# Fitting a minibinder to an ASCH domain

How can a small helical protein grip a surface that mixes flexible, positively charged side chains with aromatic rings and exposed backbone? Charges need partners, nonpolar patches need covering, and hydrogen bonds must replace those made with water. This was the problem posed by an ASCH domain-containing protein from Methylobacteriaceae.

Target sequence: MVAYSFKARFAAPIVDRIKPHTLRNRRKRHARPGETLQLYTGMRTRHCRLIGTATCDRLQAISIDFTSSEPIWLCEVRHPEPSVFHEFGVSVPVTAPEAFAISDGFESLEDMARFWRDEHDVSEWDGILIGWDVTTLVLPEPREVAA

Starting binder sequence: NKKEEYKKELVELFEEYIEDADEEHVKIFEKILENESEKEVEDFFELVKDSDEETFAVFLYLFFENYVQKIKDPEKAEILLDLVDEELEELEAQ

This is the structural model for those sequences.
Amino acid sequence: MVAYSFKARFAAPIVDRIKPHTLRNRRKRHARPGETLQLYTGMRTRHCRLIGTATCDRLQAISIDFTSSEPIWLCEVRHPEPSVFHEFGVSVPVTAPEAFAISDGFESLEDMARFWRDEHDVSEWDGILIGWDVTTLVLPEPREVAA
Amino acid sequence: NKKEEYKKELVELFEEYIEDADEEHVKIFEKILENESEKEVEDFFELVKDSDEETFAVFLYLFFENYVQKIKDPEKAEILLDLVDEELEELEAQ
Repeated sequence: MVAYSFKARFAAPIVDRIKPHTLRNRRKRHARPGETLQLYTGMRTRHCRLIGTATCDRLQAISIDFTSSEPIWLCEVRHPEPSVFHEFGVSVPVTAPEAFAISDGFESLEDMARFWRDEHDVSEWDGILIGWDVTTLVLPEPREVAA
Repeated sequence: NKKEEYKKELVELFEEYIEDADEEHVKIFEKILENESEKEVEDFFELVKDSDEETFAVFLYLFFENYVQKIKDPEKAEILLDLVDEELEELEAQ
């Protein structure tokens, strides 16, 4: 089981099954295909809450360069052990970068570029894409309040 | 003392995973763990012992949030909530 936290703006795209992945820095461990993901939001509100759970279905290495005519590149990854990420085959460009940005929860590729510039002060970035099968997304029961 | 063993392990995870934690943050965390029962500390350790940094931070936030809700106006725990919130923001690449 692996948990990921999201800014509030990404909660609705996840619930609506539009957003099937998240982007993170390389770490010792990310979710592997078949593992359950727990997706959280609400940290800033003191109301941290589960958005839902889903099954991880893929890992990809991602390269982003918003100044390039082919801004997004993906490579398949296996993560057999902590700190070990094996890339397979070659990097392949995303043929519809605007659609990728929208699926990632942005309004456009420009909105995505602005987010990375504003939040991380970069126009290019390399990391890991953790994807889930949106058909496995389970939402929590409507409104549970702990006393 | 098993509680002290769990506390030591949890403090090591806290220092490893929470980048901006200083000595004062650690002292507050140790005090919170001391105020909790051995069972609660054990359950939390078993929940997070093999977690990665983002999973740890999420569950640590929930742990402090629950602690704050049980104890009216716990000023010290709010300091740690702000710290963990900043860590989670940094980990949330998008």

All structures and outcomes here are a structural model's predictions, plausible but never checked by measurement.

The 94-residue binder met the target through helices 4 and 5, the loop before helix 4, and its C-terminal tail. Replacements always refer to binder residues. Each mutant was built on and compared with the baseline, the best design up to that point.

## D52S/E53K/L62E

Against the baseline, D52S/E53K/L62E likely lost heavily on binding. The model could not place it confidently. Previously, loop residue D52 had formed a salt bridge with target R27, while on helix 4, E53 had touched that arginine and L62 had covered target Y40 and C48. Lost attraction, a positive charge near arginine, or an acid on a nonpolar patch could each have contributed.

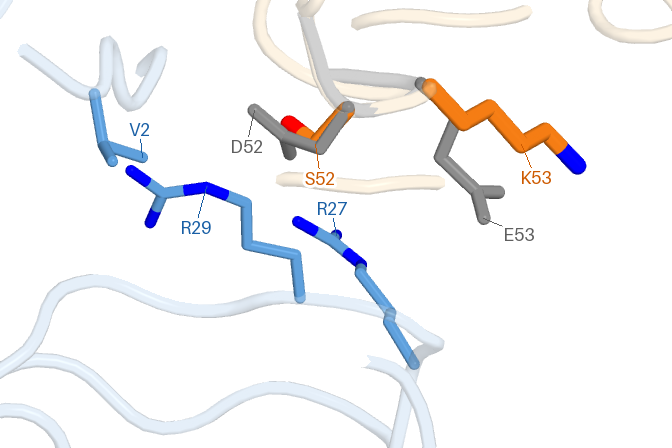
D52S/E53K laid onto the earlier pose near target V2, R27 and R29, with old side chains gray, new ones orange and target residues blue. In every panel, a dashed line is a polar contact in that particular model; the text counts only contacts that most of the models share.

## D52Q

Predicted engagement of the target by D52Q waned sharply, with no reliable pose. Aspartate had paired with target R27 and rested against target R29. Glutamine is longer and neutral: it can form hydrogen bonds but no salt bridge. Since this replacement came alone, it suggested that the charge mattered.

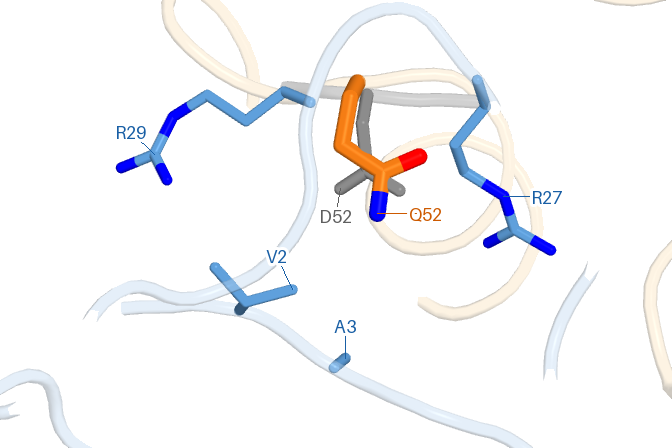
D52Q beside target V2, A3, R27 and R29.

## T55I/L62V/E92Q

My read on T55I/L62V/E92Q was a probable large loss in affinity. Its placement was uncertain, leaving only the old contacts as clues. T55, on helix 4, had hydrogen-bonded to the backbone of target A3, which isoleucine's side chain cannot do. Valine shortened the reach of position 62, and glutamine removed the charge that paired E92, on helix 5, with target K7.

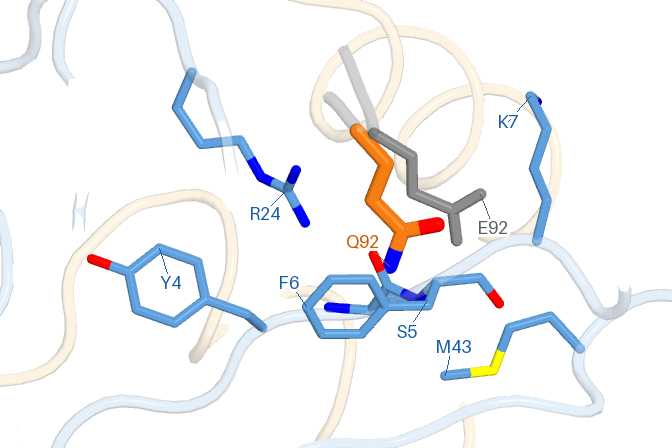
E92Q laid onto the earlier pose, near target S5, F6, K7 and R24.

## V58I/E65D/A93L

The modelled interaction between the target and V58I/E65D/A93L benefited. On helix 4, I58 kept valine's contacts with target A3, Y40 and M43 and also reached Y4 and S5. In the tail, L93 retained target R24, H120 and W125, trading W116 for packing against N25 and H120. The shorter D65 gave up hydrogen bonds to the backbone of target H47 and C48, and only grazed R46.

Fuller nonpolar packing plausibly outweighed that loss, although no single replacement could be credited. This mutant became the baseline.

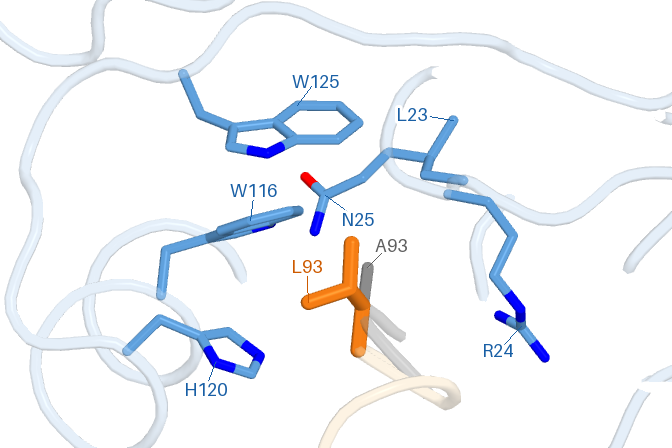
A93L among target R24, N25, W116, H120 and W125.

## E53Q/E54W/E78D

With E53Q/E54W/E78D, the complex was predicted to form far less readily, and no convincing pose emerged. E54, on helix 4, had bridged target R24 and R27 and hydrogen-bonded to the backbone of target S5. A bulky, neutral tryptophan is a poor substitute in such a network. E53Q removed another nearby charge, whereas E78, on helix 5, had only brushed target R46.

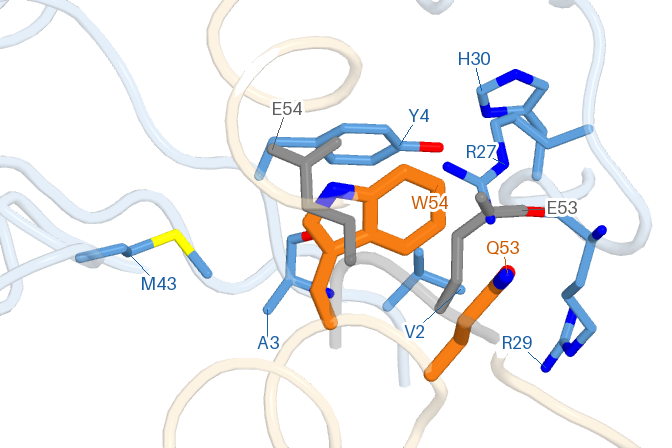
E54W and E53Q near target Y4, R27, R29 and H30.

## E92F

E92F likely bound much more weakly than the baseline. Phenylalanine still lay against target S5, F6 and K7, but the hydrogen bond to S5 and the salt bridges to K7 and R44 disappeared, as did a backbone hydrogen bond to target R24. Covering the same surface apparently could not replace pairing with its polar groups.

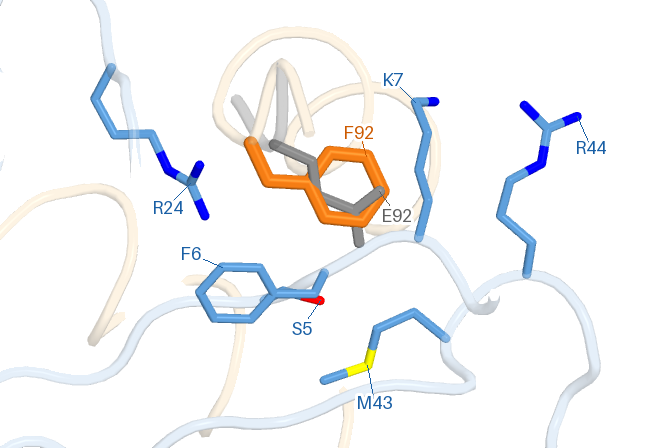
E92F beside target S5, F6, K7, R24 and R44.

## T55S/L83V/D85N

Engagement by T55S/L83V/D85N was computed to wane. Serine preserved the hydrogen bond to target A3 but, lacking threonine's methyl group, stopped packing there. On helix 5, N85 still touched target R44 without the salt bridge, and position 83 made no lasting target contact with either side chain. The missing methyl, the missing charge or both may have been responsible.

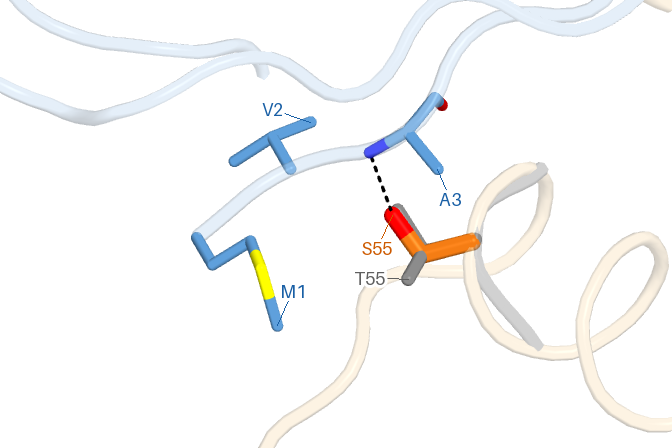
T55S beside target M1, V2 and A3.

## T55I/L93F/Q94D

I read T55I/L93F/Q94D as a probable steep drop in affinity. The model settled on no dependable arrangement. Terminal Q94 had packed against target F10 and L23 and hydrogen-bonded to K19, T22 and D104. Aspartate is shorter, lacks the amide's hydrogen-bond donor, and might repel target D104. The added bulk at 93 and the lost hydroxyl at 55 were also suspects.

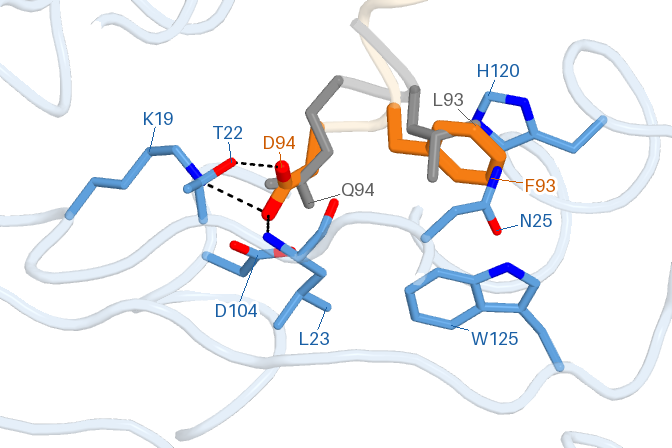
Q94D and L93F near target K19, T22, D104, H120 and W125.

## L81K

The predicted interaction profited from L81K. Leucine, on helix 5, had packed against target R46; lysine instead put a positive charge close to that arginine. Like charges normally repel, so the contacts did not explain the gain. L81K was carried into the baseline.

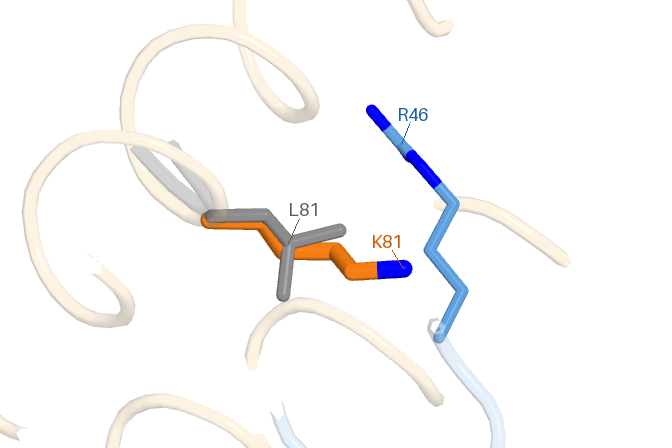
L81K beside target R46.

## D52M

After D52M, the complex was expected to form much less readily. Methionine maintained contact with target R29 but lost the salt bridge to R27. Both polar glutamine and nonpolar methionine had now fared badly here, strengthening the case for an acid.

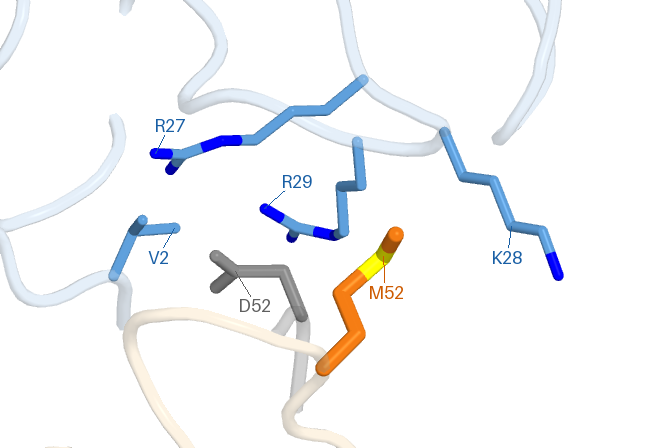
D52M near target R27, K28 and R29.

## I58Y

Compared with the baseline, I58Y likely lost by a wide margin. Tyrosine kept target M43 and reached C48, but left A3, Y4, S5 and Y40. The whole binder shifted, breaking the salt bridge from D52 to target R27 and the hydrogen bond from T55 to target A3. The ring was probably too large for the space isoleucine had filled.

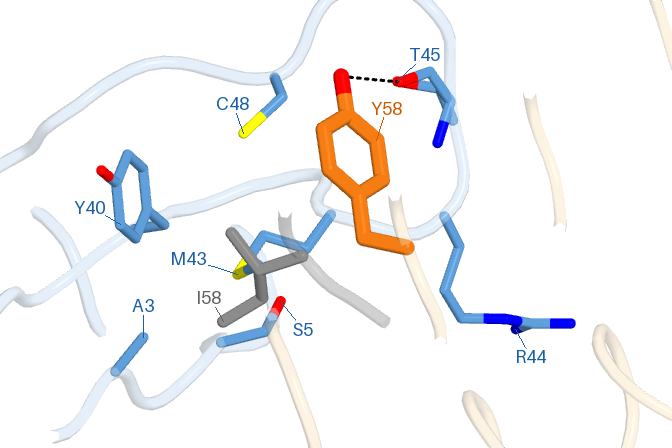
I58Y among target A3, S5, Y40, M43 and C48.

## L91A

Modelled engagement fell steeply with L91A. The backbone hydrogen bond from this helix 5 position switched from target R27 to R24, and binder E16 gained a salt bridge with target K28. These changes hardly accounted for so large a loss. Leucine may have helped position the adjoining tail.

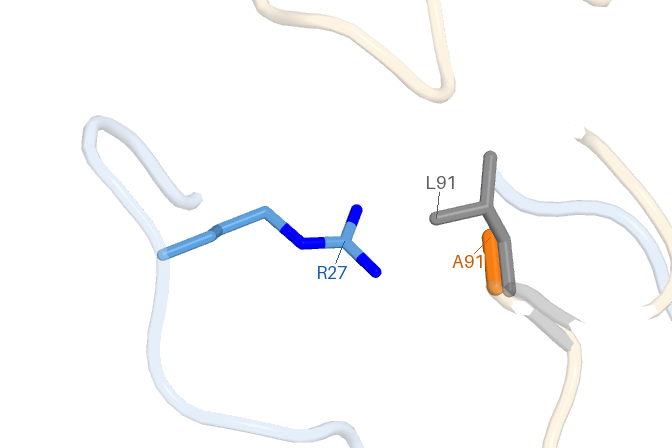
L91A beside target R27.

## K7M/D22T/F59Y

My reading of K7M/D22T/F59Y was that affinity probably dropped greatly. On helix 4, F59 had packed against target M1 and Y40; tyrosine exchanged both contacts for a hydrogen bond to target Q38. That may have been a poor trade. Binder positions 7 and 22 had no steady target contact before or after, though they could have affected the fold.

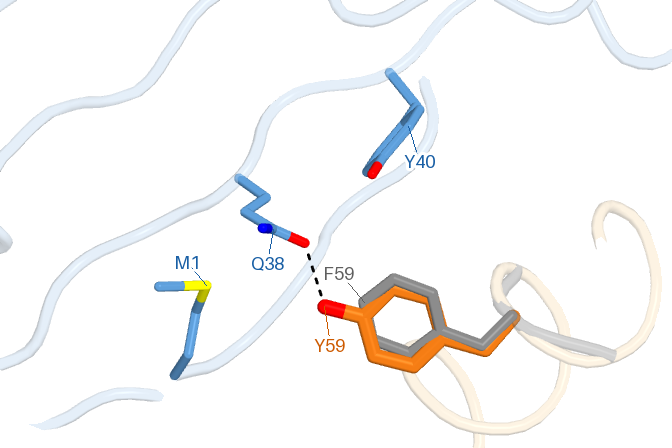
F59Y near target M1, Q38 and Y40.

## E53Q/E54Q/L62M

The computed interaction suffered badly with E53Q/E54Q/L62M. Q53 lost touch with target R27. Q54 hydrogen-bonded to that arginine but formed neither of glutamate's salt bridges nor its bond to the backbone of target S5. Neighboring D52 also lost its salt bridge. Since M62 still covered target Y40 and C48, neutralizing the acidic cluster was the likelier cause.

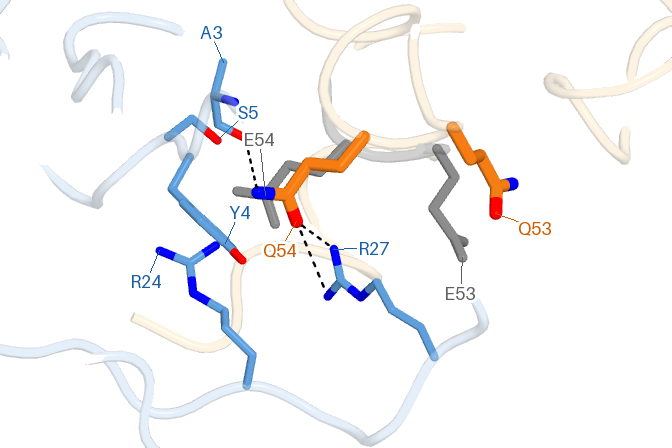
E54Q and E53Q near target Y4, S5, R24 and R27.

## E53S/I58V/F59Y

Given E53S/I58V/F59Y, the complex was predicted to assemble far less readily. Serine scarcely reached target R27, and valine kept target A3 and Y40 while losing Y4, S5 and M43. This time Y59 retained phenylalanine's packing, so displacement of that ring could not explain both F59Y mutants. Reduced charge and thinner packing probably contributed here.

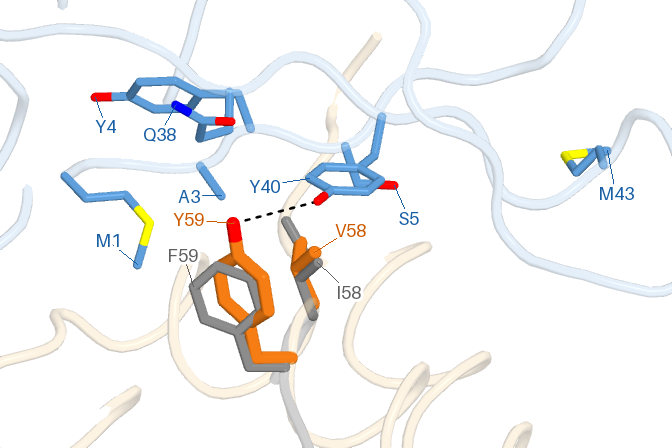
I58V and F59Y near target M1, A3, Y4, S5, Y40 and M43.

## V58I/E65D/L81K/A93L

The best design combined these replacements. It had a confidently modelled interface and was predicted to bind far better than the starting binder.

Final binder sequence: NKKEEYKKELVELFEEYIEDADEEHVKIFEKILENESEKEVEDFFELVKDSDEETFAIFLYLFFDNYVQKIKDPEKAEILKDLVDEELEELELQ

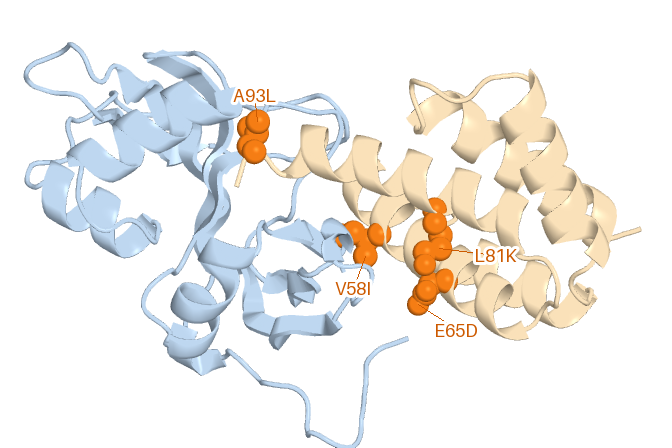
The final complex, with the target pale blue, the binder pale orange and side chains that differ from the start as orange spheres.

## What this target wants from a binder

The predictions favored acids facing the target's basic residues: binder D52 and E54 at target R27 and R24, and binder E92 at target K7. Binder E53 and D85 also seemed worth keeping, though neither was changed alone. Lysine at 81 was a favorable but unexplained exception.

Between the charged regions, the predictions favored closely fitting nonpolar side chains, with binder I58, F59 and L62 around target Y40, and T55 supplying both a hydroxyl and a methyl to target A3. At the C-terminus, they favored L91, L93 against target H120 and W125, and the hydrogen-bonding amide of Q94. Support for positions 55, 59, 62, 93 and 94 came only from combined replacements.

The clearest things to avoid, according to the model, were neutralizing position 52, putting an aromatic ring at 58 or 92, and trimming position 91 to alanine.